# Building a Nanobody Interface on a Brassica FBD Protein, Mutation by Mutation

The target is an FBD domain-containing protein from Brassica, and the sequence shown may be only one domain of it. The binder is a nanobody, a single antibody domain that usually meets its target through three loops, CDR1 to CDR3.

Target sequence: METKHLVLKTELHPREFNGIRLLLMNCPNLETLTIDLLPPSPIAMASSYAGIDPQTYWMQNISYECQRETLKAVIMKNFIGGAKELHIVKFFIRSGCERLERVELYMPFDLDDGRKVFAHAKSEMLQRSANHLQVVVHNS

Starting binder: QVQLQESGGGLVQPGGSLRLSCAASGTAFRFYEAGWYRQAPGKERELVASISDDDFTYYAESVEGRFTISRDNVKNTLYLQMNSLKPEDTAMYYCRDYYTRSWGQGTQVTVSS

Folding the sequences together gives this model.
């Protein structure tokens, strides 16, 4: 695949995880990945699906060609600092190399004050784990 | 529809402690992400503490080190432990559930010397 810029619309349900990895594997020239988060349904808060544990899935030590060679930016829209969001962002930070330059996190419109504080605090924690790339939180 | 009810407020001397509780009515409700707010007379309602679905906590600077937010998923209750209370903590305290966007009715905390 010659794709350089990919937009994924996802709720980060565990049923989607293998598909996301397949896309990364099949896009070796990828420069920008945008994860456009859909609102989670209350039912989608189940703990696991088909043997996939959402807490540990993204902790695997796997790095695809785009992550090593071409991926410069990961952009996440509708970021609230939830656990599933952090797991996949940490995966890109850990599996990234010299190529990944920035992670941009955009909060949803009209997010409660009490939830905005999570997004900011979690982004600061991510920045501490990513000394050589920029983690930036934006108000949408 | 979810109804939230705070309890545990009252009159206390400076340096005292109170524990606020927020109970939910309704079947199948649980607190995923929630917070405590307060409103003093003549002031805007302000965030006091928040807790995330993975137990990450936030506290306003004015209460950090003195207040503790927690949740009991078995009793389906949100708590605010308030220690070392000061007169400036006097306010009506409200719980908020972020998913249902529900507010509680409030419980008064009065700290007087």
């Amino acid at each position: 695949m010659e794709t350089k810029h990919l937009v994924l619309k996802t709720e980060l349900h565990p049923r989607e995880f293998n598909g996301i990895r397949l896309l990364l594997m099949n896009c070796p020239n990828l420069e920008t990945l945008t994860i456009d988060l859909l609102p989670p349904s209350p039912i989608a808060m189940a703990s696991s699906y088909a043997g996939i544990d959402p807490q540990t899935y993204w902790m695997q030590n796997i790095s695809y060609e785009c992550q090593r060679e071409t991926l410069k930016a990961v952009i996440m829209k509708n970021f609230i600092g939830g656990a599933k969001e952090l797991h996949i962002v940490k995966f890109f930070i850990r599996s990234g190399c010299e190529r990944l330059e920035r992670v941009e996190l955009y909060m949803p419109f009209d997010l409660d004050d009490g939830r905005k504080v999570f997004a900011h605090a979690k982004s600061e924690m991510l920045q501490r784990s990513a000394n050589h790339l920029q983690v930036v939180v934006h108000n949408s | 529809q979810v109804q939230l009810q705070e309890s545990g407020g009252g009159l206390v001397q400076p340096g005292g402690s109170l524990r606020l509780s927020c109970a939910a009515s309704g079947t199948a409700f649980r607190f995923y992400e929630a917070g405590w707010y307060r409103q003093a007379p003549g002031k805007e309602r302000e965030l006091v503490a928040s807790i995330s679905d993975d137990d990450f906590t936030y506290y306003a600077e004015s209460v950090e080190g003195r207040f503790t937010i927690s949740r009991d998923n078995v009793k389906n209750t949100l708590y605010l432990q308030m220690n070392s209370l000061k007169p400036e903590d006097t306010a009506m305290y409200y719980c908020r559930d972020y998913y249902t966007r529900s507010w509680g009715q409030g419980t008064q905390v009065t700290v007087s010397s």

Numbering runs sequentially along each chain as shown, not by an antibody scheme.

The site centers on the target's D112 to K122 stretch, with M45 nearby. It mixes acids (D112), bases (R115, K122), greasy side chains (V117, F118) and a glycine, G114, whose exposed backbone can take part in hydrogen bonds. In the starting model, the binder's E33 pairs with R115, D54 with K122 and R96 with D112. S50 reaches the backbone of G114, while F56 and Y98 supply aromatic surface.

Structures and outcomes here are computed, not measured: each effect comes from comparing how a structure prediction model rates the interfaces. Whether any of these designs really binds is unknown. Each step is compared with the best design so far, the baseline.

## Step 1: E33Y, S50F and Y98H

This step changes one residue in each CDR loop. Put simply, E33Y, S50F and Y98H together are predicted to make this binder stick to the target far less tightly. The baseline has E33 paired with R115, S50 bonded to G114's backbone, and Y98 lying against D112, G114 and R115. With all three replaced, the model finds no placement it trusts. The trio can't show which mutation matters most. The starting design remains the baseline.

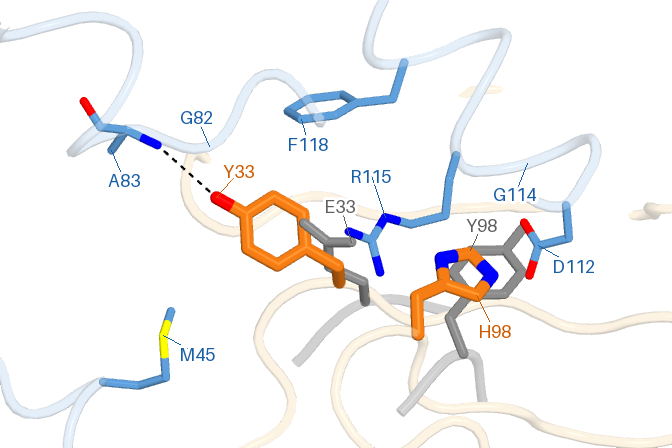
Close-up of E33Y and Y98H, with the old side chains gray, the new ones orange and target residues, including D112, G114 and R115, blue. Only one of the repeated predictions is pictured each time, with dashes for its possible hydrogen bonds; only those that persist from model to model count as bonds in the text.

## Step 2: S50D

Here aspartate replaces serine in CDR2. S50D is a large predicted loss for binding. S50 is small and neutral, hydrogen-bonding to G114's backbone and touching G114 and F118. Aspartate is only a little larger but carries a negative charge, which probably suits this spot poorly. The variant has no reliable modelled pose, and the baseline is unchanged.

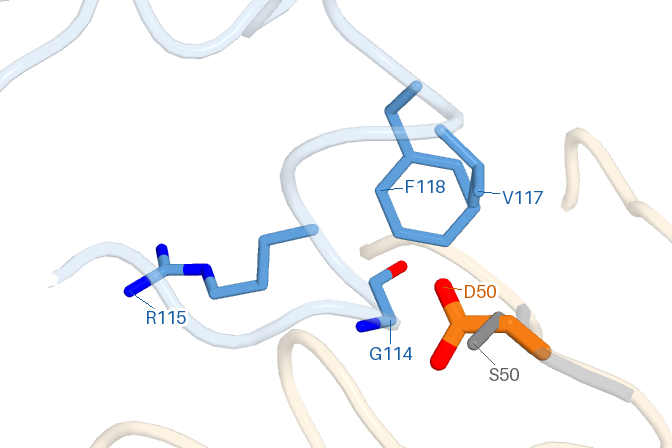
Close-up of S50D laid onto the earlier design's pose, near target residues G114, R115, V117 and F118.

## Step 3: Y58R

Position 58, also in CDR2, goes from tyrosine to arginine. For the binder carrying Y58R, the predicted association with the target is about on par with the baseline. Y58 rests on V117; R58 lies against F118 instead, and the whole pose shifts. E33 gains contacts with I80 and G82 and a hydrogen bond to A83's backbone, while S50 loses its contacts with G114 and F118. These gains and losses may roughly cancel. The mutation is not carried forward.

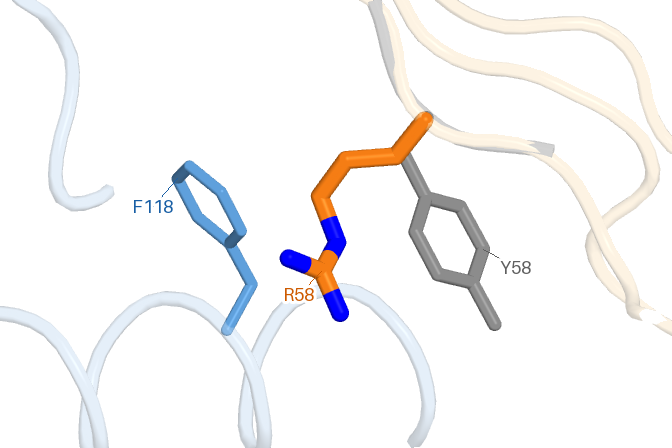
Close-up of Y58R beside target residue F118, with the old binder laid onto the new pose.

## Step 4: S50R, D54E and Y98S

Two CDR2 residues and one in CDR3 change together. Taken as a set, S50R, D54E and Y98S appear to disfavor binding strongly, by prediction. D54E keeps the negative charge that pairs with K122, but S50R puts a long, charged side chain in place of a small one, and Y98S removes an aromatic ring. Either of those could plausibly hurt, though the set can't separate them. No dependable pose emerges, and the baseline stands.

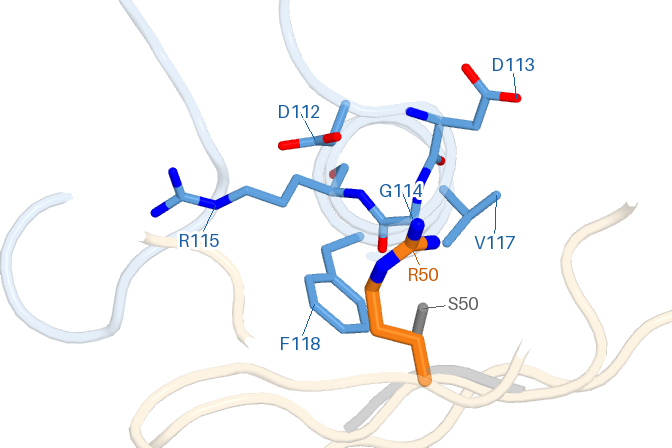
Close-up of S50R laid onto the earlier design's pose, near target residues D112, D113, G114 and F118.

## Step 5: Y98H

This mutation tests CDR3 position 98 alone. The Y98H variant's predicted binding to the target underperforms the baseline by a wide margin. Y98 spreads over D112, G114 and R115. Histidine is also aromatic, but smaller and more polar, so it probably covers this patch less well. The model can't place the variant with confidence, and tyrosine stays in the baseline.

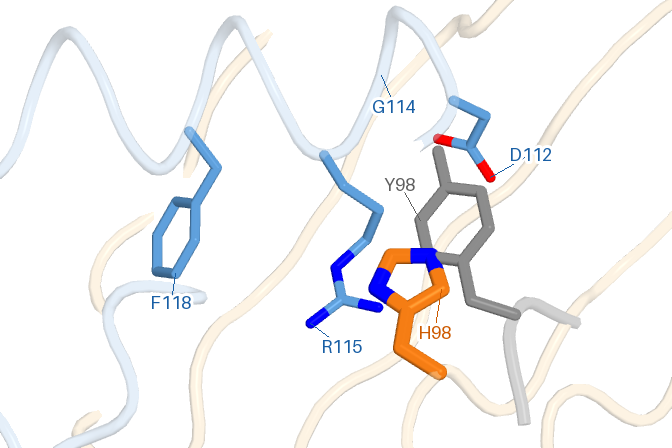
Close-up of Y98H near target residues D112, G114, R115 and F118.

## Step 6: S50E

Position 50 now receives glutamate. Judged against the baseline, S50E confers greatly diminished predicted binding to the target. Like aspartate, glutamate brings a negative charge, and it is longer too. Both features probably clash with a spot where a small, neutral serine meets G114 and F118. Again the pose is unreliable, and S50 is kept.

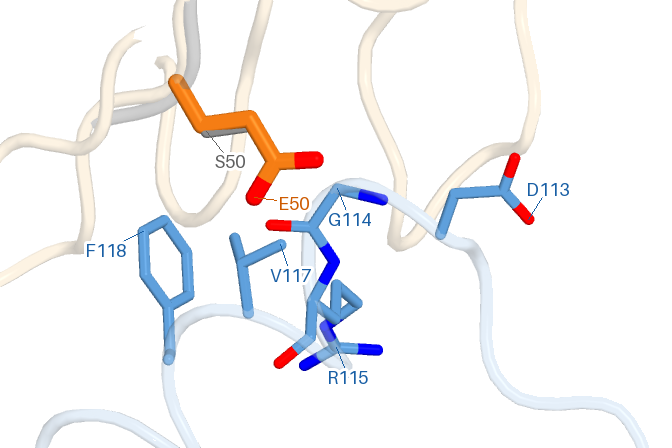
Close-up of S50E laid onto the earlier design's pose, near target residues D113, G114, R115 and F118.

## Step 7: S50T

Threonine is the closest relative of serine tried at position 50. Put simply, S50T is predicted to make this binder stick to the target less tightly. Threonine keeps the hydroxyl group and adds only a methyl group, so a tight fit against G114 and F118 is one possible reason. With no trustworthy pose for the variant, that remains a guess. The baseline keeps serine.

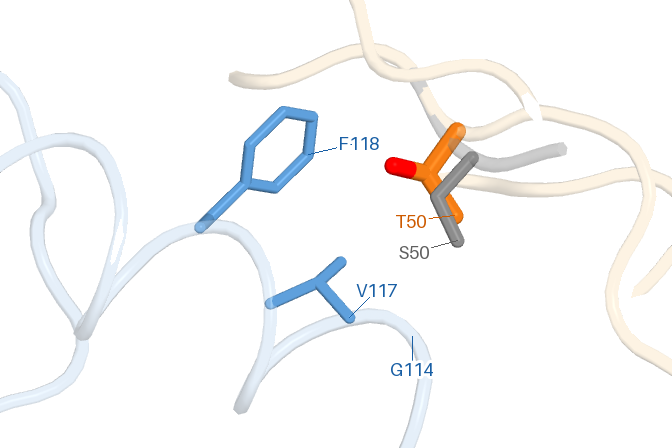
Close-up of S50T near target residues G114, V117 and F118.

## Step 8: E33Y

This time the CDR1 mutation from step 1 is made alone. E33Y is a large predicted loss for binding. It swaps the acid that pairs with R115 for a bulky, uncharged ring. Lost charge pairing, added bulk or both could be responsible. The predicted pose isn't firm enough to decide, and the baseline does not change.

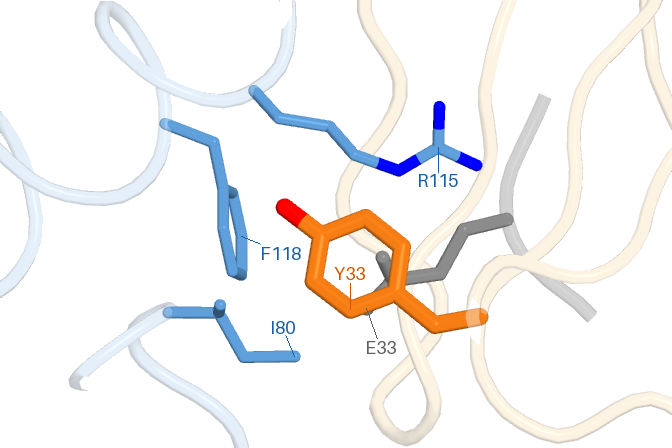
Close-up of E33Y near target residues I80, R115 and F118.

## Step 9: E33Y, F56Y and R101G

One residue in each CDR changes here. For the binder carrying E33Y, F56Y and R101G, the predicted association with the target is strongly disfavored relative to the baseline. E33Y alone already carries a large predicted cost, so the other two can't be judged. F56 lies against F118, A121, K122 and M125, whereas R101 only grazes D110. The variant has no clear pose, and all three mutations are dropped.

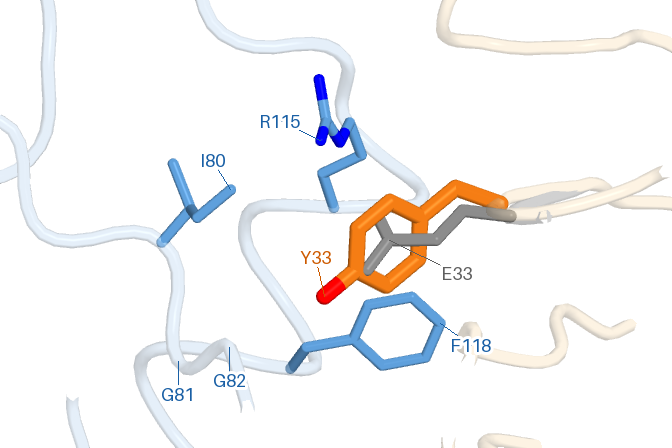
Close-up of E33Y laid onto the earlier design's pose, near target residues I80, G82, R115 and F118.

## Step 10: S50R, I51L and D54S

All three mutations fall in CDR2. Taken as a set, S50R, I51L and D54S appear to disfavor binding strongly, by prediction. S50R again adds length and charge beside G114, and D54S removes the acid that pairs with K122. I51L is a mild change at a residue with only slight contact with F118. The individual shares stay unknown, the pose is unresolved, and the baseline holds.

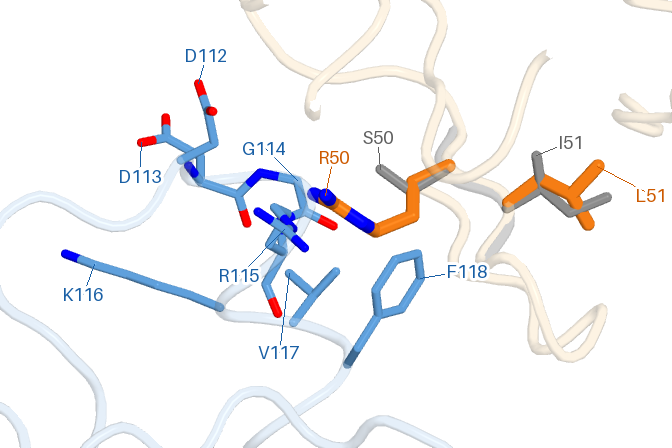
Close-up of S50R and I51L laid onto the earlier design's pose, near target residues D113, G114, V117 and F118.

## Step 11: Y98Q

Glutamine now takes the place of tyrosine in CDR3. The Y98Q variant's predicted binding to the target underperforms the baseline. Glutamine is polar and has no ring, so it probably can't replace the broad surface Y98 lays over D112, G114 and R115. Why the predicted loss is smaller than with histidine is unclear, as neither variant has a dependable pose. Y98 stays.

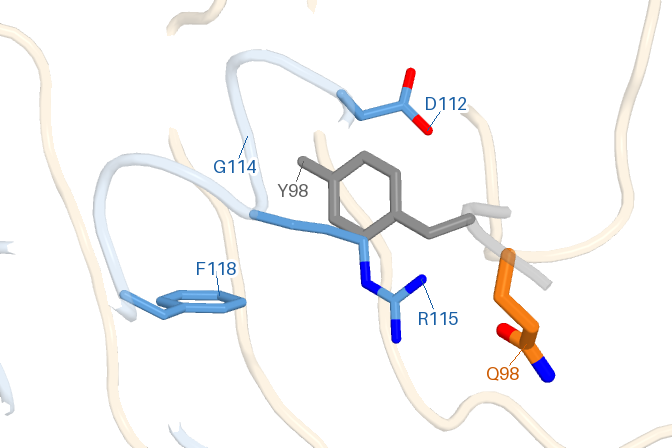
Close-up of Y98Q laid onto the earlier design's pose, near target residues D112, G114, R115 and F118.

## Step 12: F31L, D53E and R101K

Each CDR again takes one mutation. Judged against the baseline, F31L, D53E and R101K together confer improved predicted binding to the target. The visible change is in CDR3: R101 only grazes D110, while K101 forms a salt bridge with D112. That may help, but the mutations were not tested separately. Position 31 has no steady contact before or after, and E53 loses D53's faint touch on M45 and A83. All three carry forward into the new baseline.

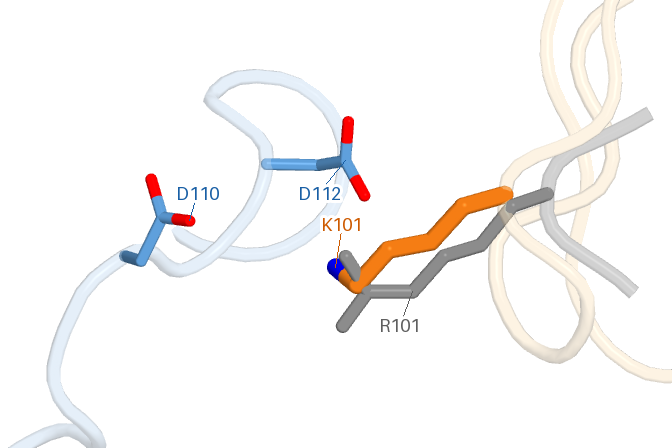
Close-up of R101K near target residues D110 and D112.

## Step 13: E33G

Position 33 returns, this time as glycine on the updated baseline. Put simply, E33G is predicted to make this binder stick to the target far more tightly. The salt bridge to R115 goes, leaving G33 only a light touch there. Elsewhere, L31 now meets M45, and Y32 meets P40 and I80. D54's pairing with K122 and F56's contact with A121 are lost. Removing a side chain may give the neighboring CDR1 residues room to settle. G33 joins the baseline.

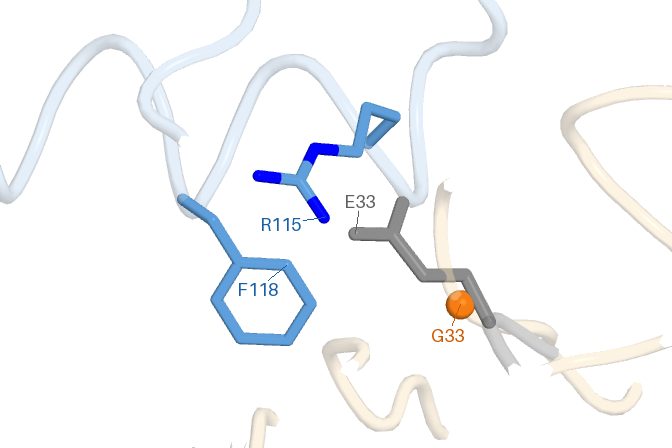
Close-up of E33G near target residues R115 and F118.

## Step 14: I51V

Valine replaces isoleucine in CDR2. I51V is predicted to be roughly binding-neutral. Both side chains are greasy and similar in size, and both make only marginal contact with F118, so a small effect is unsurprising. The baseline keeps I51.

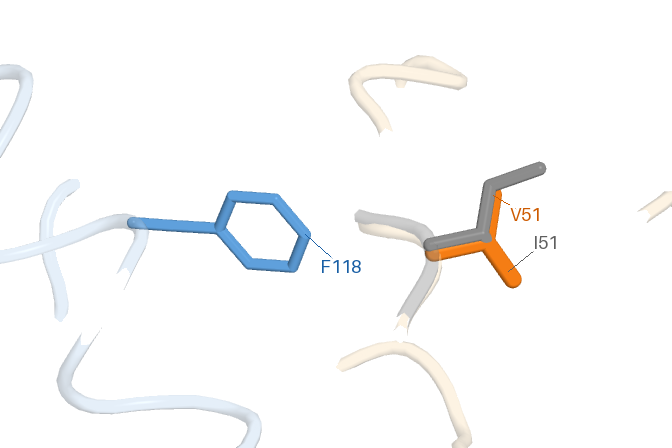
Close-up of I51V near target residue F118.

## Step 15: S50L, Y98P and K101L

One CDR2 and two CDR3 residues change. For the binder carrying S50L, Y98P and K101L, the predicted association with the target is strongly disfavored relative to the baseline. The set replaces small, polar S50 with a bulkier greasy residue, removes the ring of Y98, and strips the charge from K101, which pairs with D112 and bonds to D110's backbone. Any of these could contribute, but no firm pose shows how. None is kept.

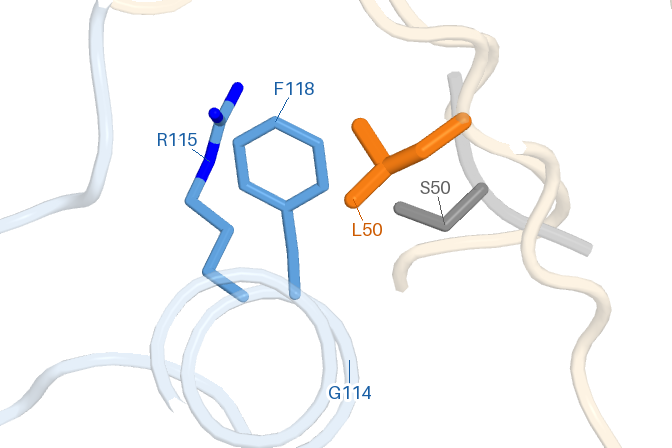
Close-up of S50L near target residues G114, R115 and F118.

## Step 16: Y32K, F56Y and R96L

The last set touches all three CDRs. Taken together, Y32K, F56Y and R96L appear to disfavor binding strongly, by prediction. Y32 lies against P40 and I80, F56 against F118 and K122, and R96 pairs with D112. Y32K gives up an aromatic ring, and R96L gives up the charge facing D112; either loss might matter. The model offers no reliable pose to settle it, and the baseline stands.

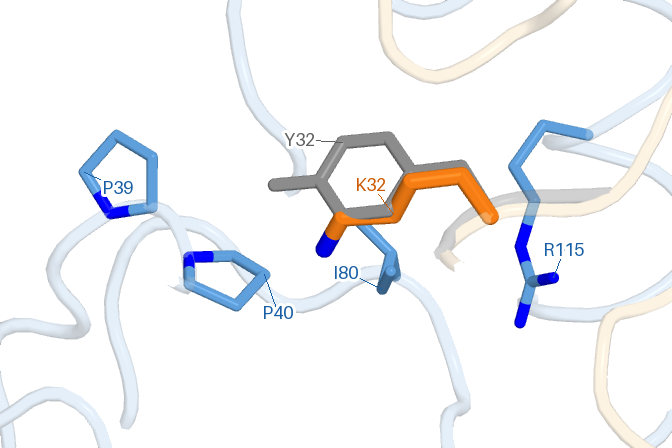
Close-up of Y32K laid onto the earlier design's pose, near target residues P39, P40, I80 and R115.

## The best design overall

The best-ranked design is the one from step 13, carrying F31L, E33G, D53E and R101K. Its binding is predicted to be far better than the starting design's, and its modelled interface is confident. In that model, E53 now pairs with R115, the partner E33 once had.

Final binder: QVQLQESGGGLVQPGGSLRLSCAASGTAFRLYGAGWYRQAPGKERELVASISEDDFTYYAESVEGRFTISRDNVKNTLYLQMNSLKPEDTAMYYCRDYYTKSWGQGTQVTVSS

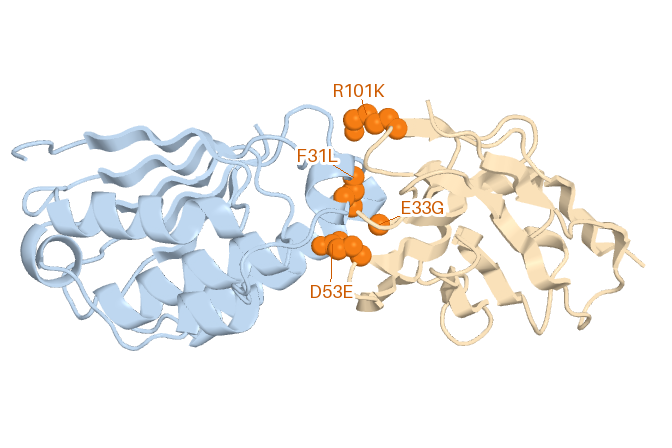
The whole final complex, with the target pale blue, the binder pale orange and the side chains that differ from the start shown as orange spheres.

## What this target wants from a binder

The predictions favor a small, neutral, polar residue at position 50, beside G114 and F118. Serine outranks every replacement tried: aspartate, glutamate and threonine lose alone, while phenylalanine, arginine and leucine appear only in losing sets.

At position 98, they favor tyrosine's broad ring over D112, G114 and R115. Histidine and glutamine both lose alone.

Position 33 seems to want very little: glycine does far better than glutamate on the later baseline, while tyrosine does far worse on the original one. An existing salt bridge is therefore not always worth protecting.

The target's acidic D110 to D112 stretch appears to suit positive charge from R96 and K101, though neither position was tested alone. Aromatic residues at 32 and 56 also look useful against P40, I80 and F118, with the same caveat.

Positions 51 and 58 look more tolerant, at least of the single swaps tried. The main things to avoid are charge or added bulk at 50, loss of the ring at 98, and a bulky side chain at 33.